The target is a glycosyltransferase from Alphaproteobacteria.

Target sequence: MRPQQHVVVMARRPEWGRVKTRLAADLGDNAALALYRRLLCSTLRCLARDERWITVIAATPPDAARGREPWTRGLPAIAQVGGGLGERMQAAFDAMPPGPVVMVGSDIPDLRSRHVARAFRALKHHDAVFGPALDGGYWLIGVSEKLRQRPLFSEVCWSTADALNDTLQGLPPWAKVAMVDRLGDIDTSDDLERWRRRASSRR

Starting nanobody, numbered sequentially rather than by an antibody scheme: EVQLVESGGGQVETGGSLRLSCQASGSIFLIEREAWFRQRPGKEREFVATIFIELGIITYGSSVKGRFTISRDNAKSTVYLQMNSLKPEDTAVYYCYANDEDSGSWGQGTQVTVSS

The two are predicted to dock like this:
């Protein structure tokens, strides 16, 4: 019997004035919320309908995991616990059943199930996999069951420019690491405009 | 299997520069990632720099970022570490590492000594 594969989507409850605040500065809070809801819904639908894994929401604020809020689409949810992002990510990895785990953000417009599938294929032969972002961070991290039993994020500076470097620095030297697709998130109006140009040129 | 041979180590004064080389041989077309690690006296082996070959992604350890540069000559299957602005705390044995999906391979190491 093969170990069950789990995908964790790190997500914030969509609330006016609390999501995409840098984008909201340019477009207003209504447009920023609408975009965030759209990206989140697209990600959750895309990943949840794929039977190769179980999709779990790691929700913030913590009470968002307790309710049956419509944006969760009936998916299992756990609370993000801990102060910093690294602590919240580690707790989410620790909460998953045995097997490999892939963790993604909720604001990656080009994310498709094939990207997550490629990450799980890489984990058959690697201890960790990263999806590099355009800005020096990562949109995906996947870890084997063996690597999950270690603290992974104790020395990470969570600026976008340093997150990938710092996470790699914290891995044991024996870890086999792979990279998969480079994708971008949308945090500013410039990110949104770049995404629109890429989407137009792919047609 | 991959064999890795480091060279270029030696003794240099504080503020000086050295360039390390790592020649790969064997099953080199399967290599996905190459890296440099170092082991300072009495310490565990620590990450210095890595290059992921397919995407060309390069990352550095925080203590060397801005001073060290990793690069690769694909035709020669050789990875380099240019070390500038060297400090006494950079004194270590430097190890080349490479992995494919089956295994990771280590070189034998080359000593770098930075004098005051």
């Amino acid at each position: 019997m093969r170990p069950q594969q789990h995908v964790v989507v790190m997500a914030r409850r969509p609330e006016w004035g609390r999501v995409k605040t840098r984008l909201a500065a340019d477009l207003g809070d209504n447009a920023a919320l609408a975009l965030y809801r759209r990206l989140l819904c697209s990600t959750l639908r895309c990943l949840a309908r794929d039977e190769r894994w179980i999709t779990v929401i790691a929700a913030t604020p913590p009470d968002a995991a307790r309710g049956r809020e419509p944006w969760t689409r009936g998916l299992p949810a756990i609370a993000q616990v801990g102060g910093g992002l690294g602590e919240r990510m580690q707790a989410a990895f620790d909460a998953m059943p045995p097997g490999p785990v892939v963790m993604v953000g909720s604001d990656i417009p080009d994310l498709r199930s094939r990207h997550v599938a490629r990450a799980f294929r890489a984990l058959k032969h690697h201890d960790a996999v990263f999806g590099p972002a355009l800005d020096g961070g990562y949109w995906l991290i996947g870890v084997s069951e063996k690597l999950r039993q270690r603290p992974l994020f104790s020395e990470v500076c969570w600026s976008t420019a340093d997150a990938l470097n710092d996470t790699l620095q914290g891995l044991p030297p024996w870890a086999k690491v792979a990279m998969v697709d480079r994708l971008g998130d949308i945090d500013t109006s410039d990110d949104l405009e770049r995404w629109r140009r890429r989407a137009s040129s792919r047609r | 299997e991959v064999q890795l041979v480091e060279s270029g180590g030696g003794q240099v004064e504080t503020g000086g520069s050295l360039r390390l080389s790592c020649q790969a041989s064997g099953s080199i077309f399967l290599i996905e990632r190459e890296a440099w690690f170092r082991q300072r006296p009495g310490k565990e082996r620590e990450f210095v720099a890595t290059i992921f070959i397919e995407l060309g992604i390069i990352t550095y350890g925080s203590s060397v970022k801005g001073r060290f540069t990793i690069s690769r000559d694909n035709a020669k299957s050789t990875v380099y570490l240019q070390m500038n602005s060297l400090k006494p705390e950079d004194t270590a044995v430097y190890y080349c590492y490479a992995n494919d999906e089956d295994s990771g391979s280590w070189g034998q190491g080359t000593q770098v000594t930075v004098s005051s």

Nothing here comes from a binding experiment; every structure and every effect is a computed prediction.

## Candidate 1: Thr59Pro

The binder's Thr59, in CDR2, rests against the target's helical residues Leu164, Asn165 and Leu168. The predicted affinity conferred by Thr59Pro about equals that of the parent sequence, which stays unchanged. Proline keeps the Asn165 and Leu168 contacts and gives up Leu164, suggesting that the threonine hydroxyl is dispensable.

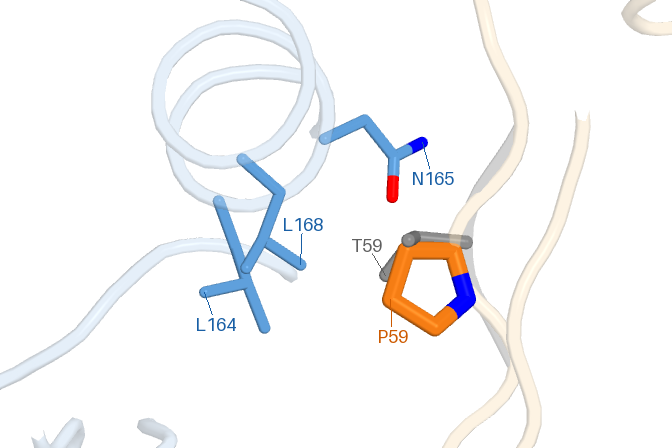
Thr59Pro beside target Leu164, Asn165 and Leu168, with the old side chain in gray, the new one in orange and target residues in blue. Here and below, any dashes link polar atoms that lie close in one sampled model; the text follows the consensus of the predictions, so the two can differ.

## Candidate 2: Tyr97Gly

Tyr97, in the binder's CDR3, only grazes the target stretch from Pro173 to Lys176. Tyr97Gly may render the binder far less potent than the parent sequence, and it is dropped. No reliable complex emerges. Such light contacts hardly explain the loss, but the ring may support the CDR3 loop, which glycine would leave floppier.

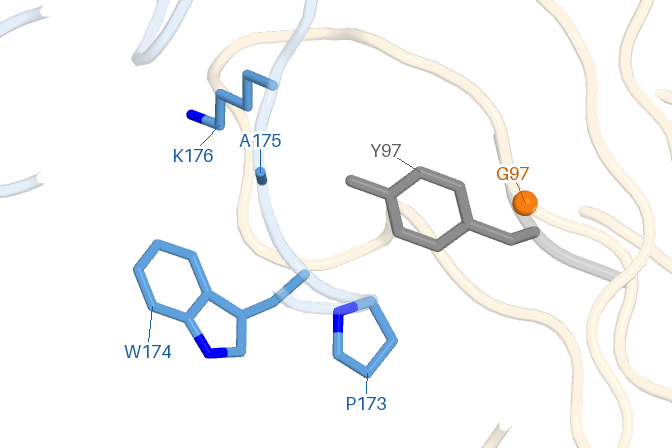
Tyr97Gly near target Pro173, Trp174, Ala175 and Lys176.

## Candidate 3: Phe52Leu

The binder's Phe52, in CDR2, lies on a hydrophobic patch of target Leu168, Val177, Ala178 and Met179. The short version for Phe52Leu: likely much worse binding, so phenylalanine stays. The variant has no dependable binding position. Leucine is also hydrophobic, but probably cannot cover the patch as a broad, flat ring does.

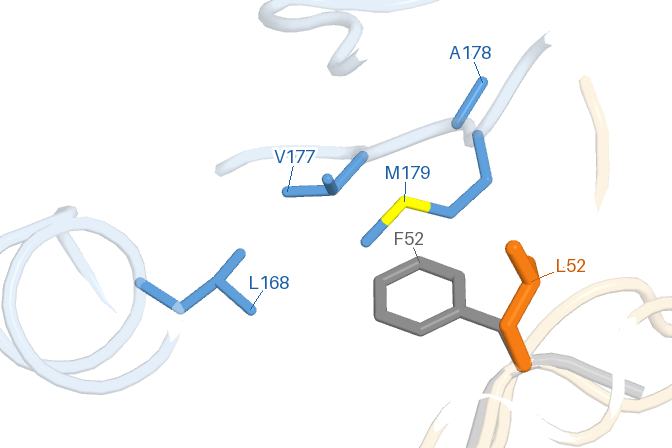
Phe52Leu, overlaid on the parent's pose, with target Leu168, Val177, Ala178 and Met179.

## Candidate 4: Arg33Tyr/Asp100Asn

The binder's Arg33, in CDR1, leans on target Val177, while its Asp100, in CDR3, brushes target His126 and Lys176. With Arg33Tyr/Asp100Asn, the binder appears in the model to bind far less tightly, and neither substitution is kept. Its placement becomes uncertain. Each substitution removes a charge, and either could be responsible.

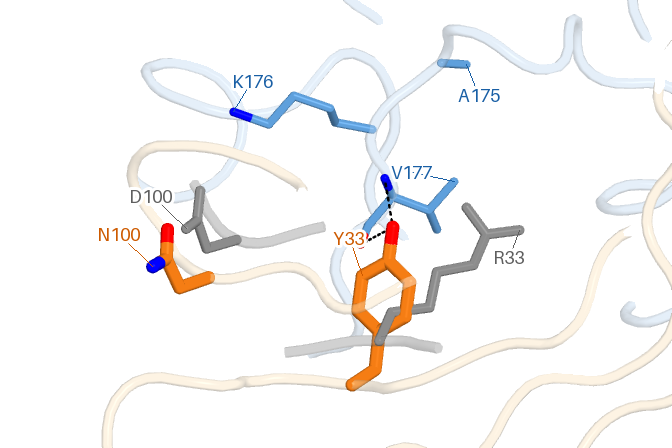
Arg33Tyr/Asp100Asn near target Ala175, Lys176 and Val177.

## Candidate 5: Leu55Thr/Ile57Ala

In the binder's CDR2, Leu55 skims target Pro132, Met179, Val180 and Arg182, and Ile57 sits against Pro132, Met179 and Arg182. With Leu55Thr/Ile57Ala, the binder likely ranks far below the parent sequence, and the pair is discarded. No convincing pose is found. Shrinking both side chains plausibly removes too much hydrophobic cover around Met179, though their shares cannot be separated.

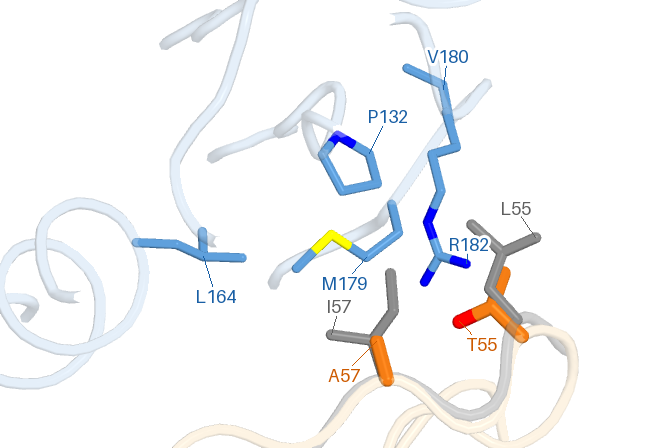
Leu55Thr/Ile57Ala, overlaid on the parent's pose, with target Pro132, Met179, Val180 and Arg182.

## Candidate 6: Glu32Thr

Glu32, in the binder's CDR1, hydrogen-bonds to target His126. Following Glu32Thr, the binder is expected to bind much less tightly, so glutamate remains. The model cannot settle on a complex. Threonine is shorter and uncharged, and probably cannot reach the histidine as the carboxylate does.

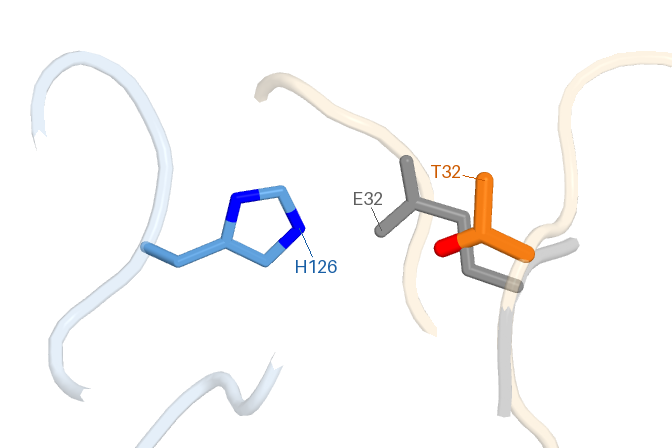
Glu32Thr beside target His126.

## Candidate 7: Leu55Phe/Ile58Val

The binder's Leu55 lightly touches the target around Met179, and its Ile58 just reaches target Asn165. The computed affinity conferred by Leu55Phe/Ile58Val roughly matches that of the parent sequence, which is retained. Phe55 settles against Met179 and Val180, while Val58 remains peripheral. A ring evidently fits at position 55, but the added contact brings no net gain in this pairing.

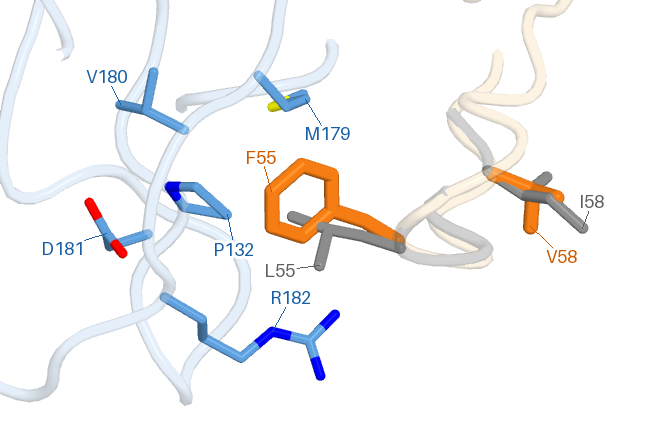
Leu55Phe/Ile58Val with target Pro132, Met179, Val180, Asp181 and Arg182.

## Candidate 8: Thr50Phe/Tyr97Phe

The binder's Thr50, in CDR2, makes glancing contact with target Leu168, as its Tyr97 does with target Pro173 to Lys176. Thr50Phe/Tyr97Phe may leave the binder much less potent than the parent sequence, and it goes no further. There is no trustworthy pose to inspect. A ring at position 50 could crowd the interface, or the Tyr97 hydroxyl could matter.

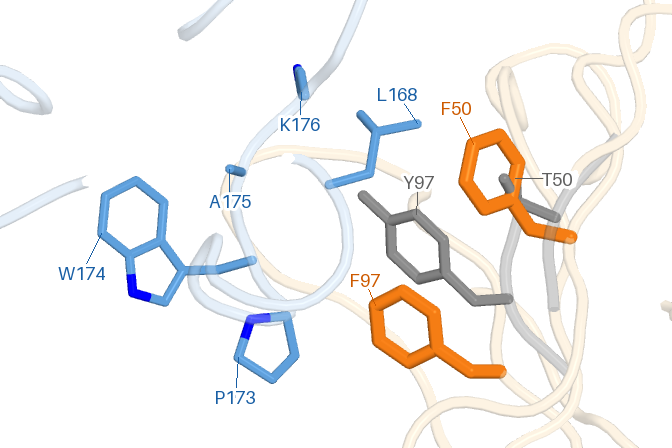
Thr50Phe/Tyr97Phe near target Leu168 and Pro173 to Lys176.

## Candidate 9: Arg33Glu

The binder's Arg33 lies against target Val177. The short version for Arg33Glu: likely far worse binding, and arginine stays. The docking becomes unreliable. Contact with valine alone does not explain a need for arginine, but its length or charge may matter, which would also fit the result for Arg33Tyr/Asp100Asn.

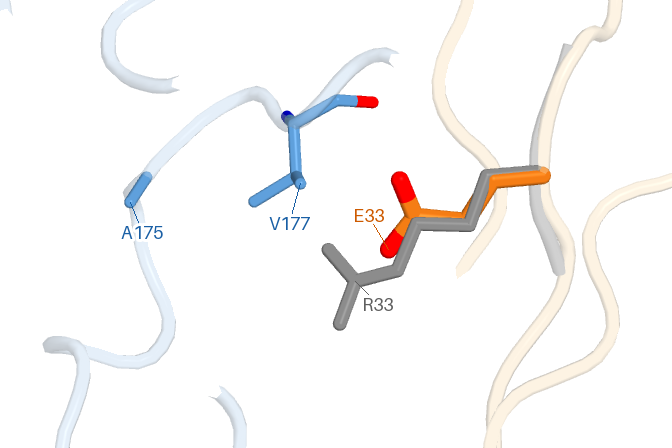
Arg33Glu, overlaid on the parent's pose, with target Ala175 and Val177.

## Candidate 10: Leu55Trp/Thr59Pro

The binder's Leu55 hovers near target Pro132, Met179, Val180 and Arg182, while its Thr59 meets the helix bearing target Leu168. With Leu55Trp/Thr59Pro, the modelled binder appears to bind far more tightly, and it becomes the parent sequence.

Trp55 spreads across Pro132, Met179, Val180 and Asp181 and gains a backbone hydrogen bond with Arg182. Pro59 keeps contact with Asn165 and Leu168. Since Thr59Pro alone was neutral, tryptophan probably supplies the gain, its large indole covering surface that leucine and phenylalanine reach only in part.

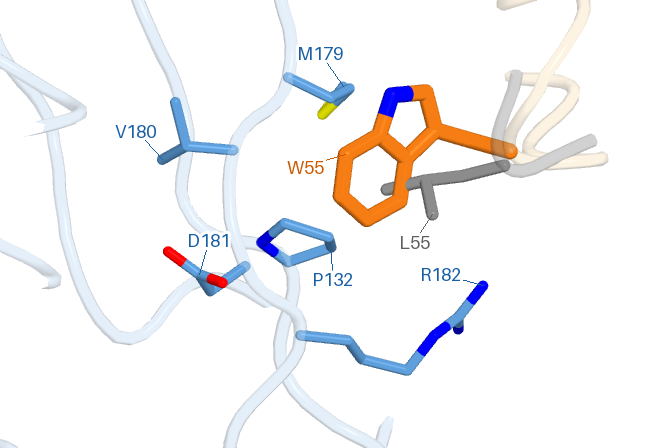
Leu55Trp with target Pro132, Met179, Val180, Asp181 and Arg182.

## Candidate 11: Leu30Asn

Leu30, in the binder's CDR1, has no consistent contact with the target. With Leu30Asn, the binder likely ranks above the parent sequence, and the substitution is carried forward. Asn30 also stays off the target, but the binder's Asn99 gains a hydrogen bond to the backbone of target Val177. Any benefit seems indirect, perhaps through a shift in the loops.

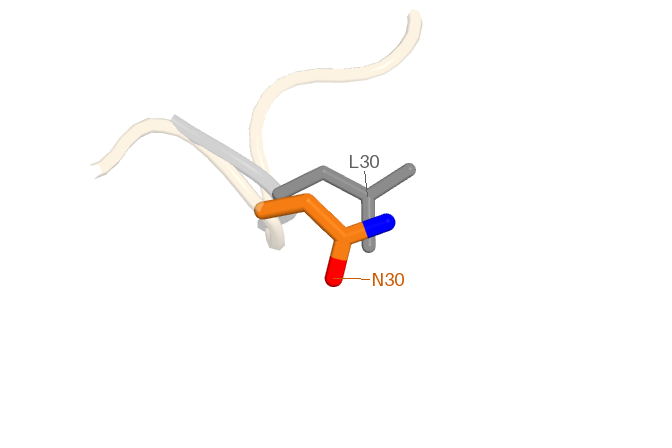
Leu30Asn, with no target residue close enough to draw.

## Candidate 12: Pro59His/Glu101Leu

The binder's Pro59 touches target Asn165 and Leu168. Its Glu101, in CDR3, rests on target His125 and His126 and makes a backbone hydrogen bond with Lys176. Following Pro59His/Glu101Leu, the binder is predicted to bind far less tightly, and both substitutions are dropped. No credible complex results. Leucine may suit the polar histidines poorly, or His59 may crowd the helix.

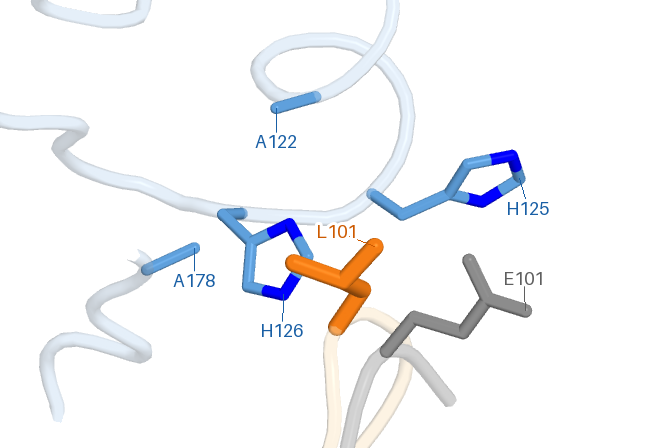
Glu101Leu, overlaid on the parent's pose, with target Ala122, His125, His126 and Ala178.

## Candidate 13: Pro59Gly

The binder's Pro59 sits against target Asn165 and Leu168. The predicted affinity conferred by Pro59Gly is about that of the parent sequence, so proline remains. Glycine only brushes Asn165. With threonine, proline and glycine all tolerated, side-chain contact here seems to contribute little.

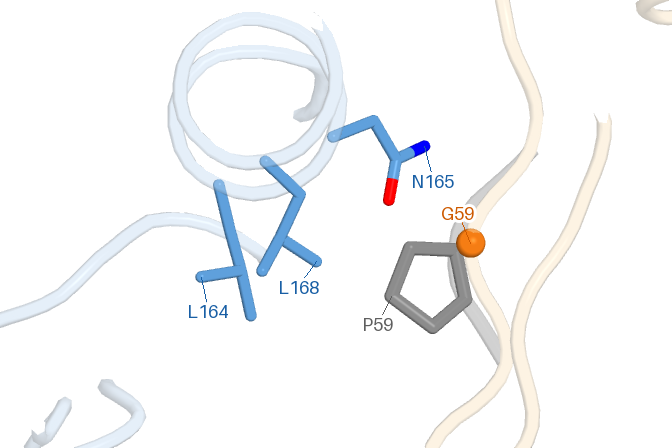
Pro59Gly beside target Leu164, Asn165 and Leu168.

## Candidate 14: Asn99Gln

Asn99, in the binder's CDR3, contacts target Lys176 and hydrogen-bonds to the backbone of Val177. Asn99Gln may make the binder more potent than the parent sequence, and the variant takes over that role.

Gln99 keeps both interactions while its neighbors adjust. The binder's Glu32 now also nestles against target His126, Asp100 replaces Asp102 in a backbone hydrogen bond with target Lys176, and Arg33 loses a hydrogen bond it had acquired to the target's Ala175 backbone. The extra methylene may let the amide hold Val177 with the loops better seated.

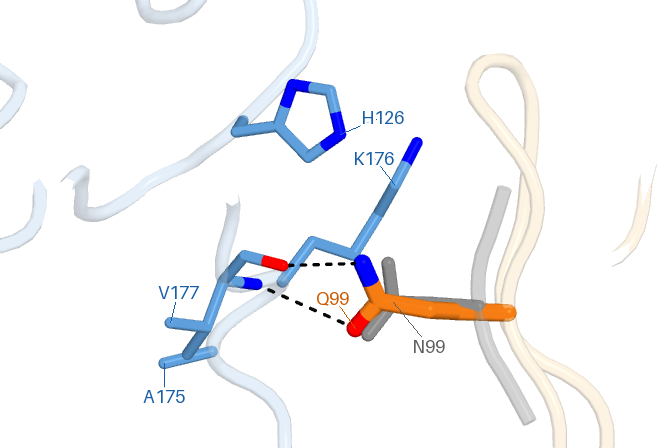
Asn99Gln with target His126, Ala175, Lys176 and Val177.

## Candidate 15: Phe52Ser/Trp55Met

The binder's Phe52 covers target Leu168, Val177 and Met179, and its Trp55 spans target Met179 to Arg182. The short version for Phe52Ser/Trp55Met: likely much worse binding, so both rings stay. The binder no longer docks convincingly. Lost aromatic surface is the probable cause, in line with Phe52Leu, though neither substitution is isolated here.

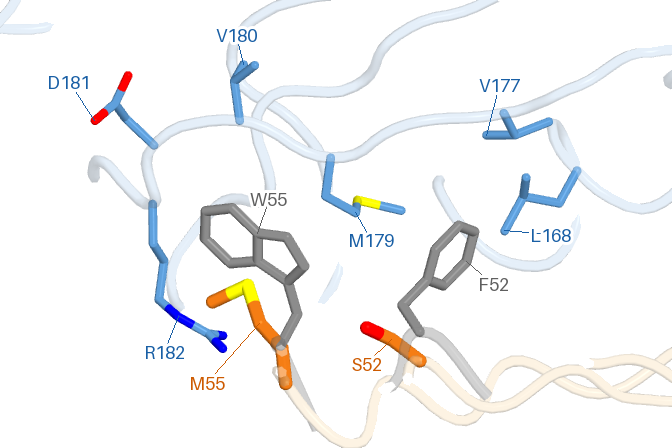
Phe52Ser/Trp55Met, overlaid on the parent's pose, with target Leu168, Val177 and Met179 to Arg182.

## Candidate 16: Trp55Leu/Gln99Asn

The binder's Trp55 lies along target Met179 to Arg182, and its Gln99 engages target Lys176 and Val177. With Trp55Leu/Gln99Asn, which restores both starting residues, the binder appears in the model to bind far less tightly, and the pair is rejected.

Leu55 retains only Met179, and the hydrogen bond with Arg182 disappears. Asn99 still touches Lys176 but no longer bonds to Val177, and the neighboring adjustments seen with Gln99 reverse. Both reversions plausibly contribute.

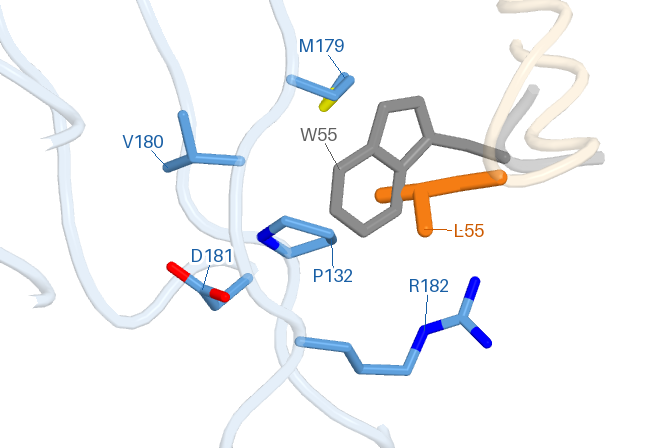
Trp55Leu with target Pro132, Met179, Val180, Asp181 and Arg182.

## Candidate 17: Ile57Asp/Ser103Trp

The binder's Ile57 presses against target Pro132 and Met179, while its Ser103, in CDR3, grazes target Lys176. With Ile57Asp/Ser103Trp, the binder likely ranks far below the parent sequence, and neither substitution is adopted.

Asp57 keeps Met179 and forms a salt bridge with Arg182, but loses Pro132. Trp103 remains marginal. The binder's Trp55 gains a hydrogen bond to the Met179 backbone, while Asp100 loses its bond with Lys176. Placing a charge against hydrophobic surface may cost more than the salt bridge returns, although Trp103 could also be responsible.

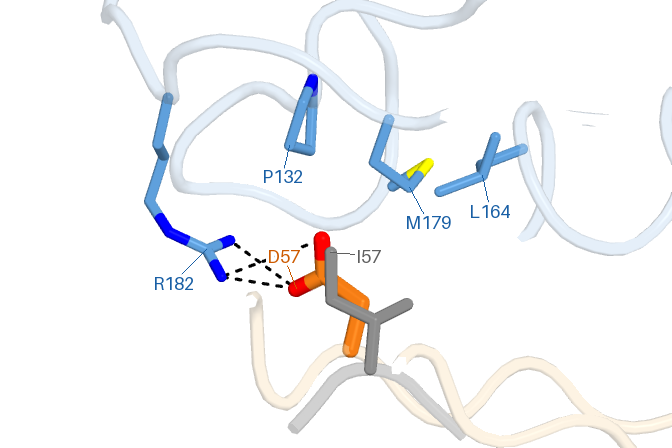
Ile57Asp with target Pro132, Leu164, Met179 and Arg182.

## Candidate 18: Glu32Leu

The binder's Glu32 both hydrogen-bonds to target His126 and rests against it. Following Glu32Leu, the binder is expected to bind less tightly, so glutamate is kept. Leucine makes only faint contact with His126. The binder's Asp100 and Glu101 also lose their backbone hydrogen bonds with target Lys176, while Asp102 gains one. Together with Glu32Thr, this suggests that His126 favors a long, polar partner.

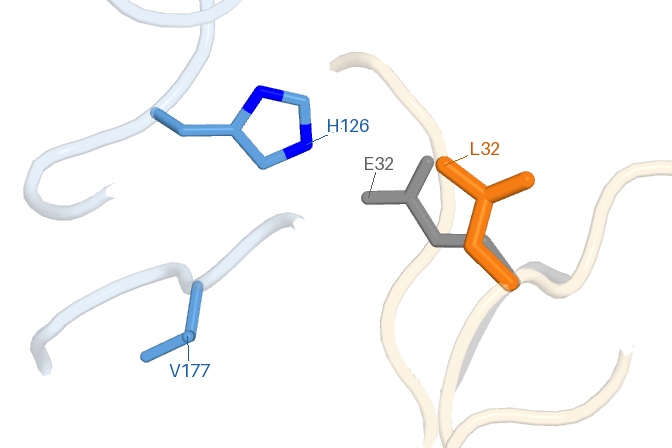
Glu32Leu beside target His126 and Val177.

## What this target wants

The best design overall is candidate 14, which carries Leu30Asn/Leu55Trp/Thr59Pro/Asn99Gln and is predicted to bind far better than the starting nanobody, with a confidently modelled interface.

Final sequence: EVQLVESGGGQVETGGSLRLSCQASGSIFNIEREAWFRQRPGKEREFVATIFIEWGIIPYGSSVKGRFTISRDNAKSTVYLQMNSLKPEDTAVYYCYAQDEDSGSWGQGTQVTVSS

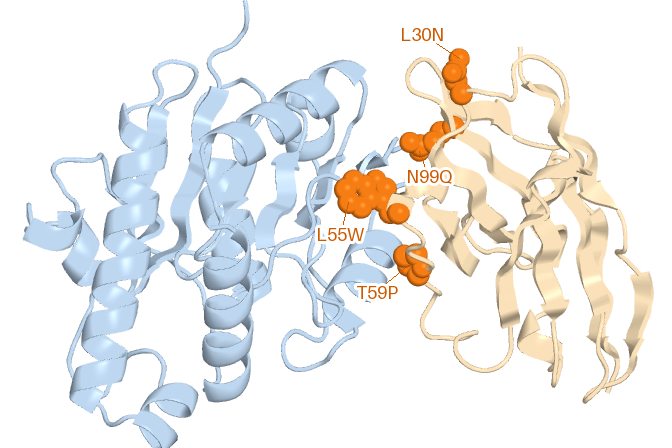
The whole final complex, with the target in pale blue, the binder in pale orange and the side chains that differ from the start as orange spheres.

The predictions favor broad hydrophobic cover from CDR2 around target Met179: phenylalanine at binder position 52, tryptophan at 55 and, less certainly, isoleucine at 57. Beside that patch they favor long polar side chains, with binder Glu32 bonding to target His126 and binder Gln99 to the Val177 backbone. The binder's Asp100 and Glu101 add backbone hydrogen bonds with target Lys176.

Several framework contacts persist but were never varied. Binder Phe37 and Trp106 meet target Pro173, binder Phe47 and Ser62 meet target Gln169, and binder Lys65 pairs with target Asp162.

The predictions also favor keeping the binder's Arg33, Tyr97 and Asn30, whose sparse or absent contacts understate their apparent value, while position 59 accepts several small residues. They argue against shrinking the CDR2 aromatics, removing the carboxylate at 32, reversing the charge at 33, or counting on a new salt bridge to make up for lost hydrophobic contact.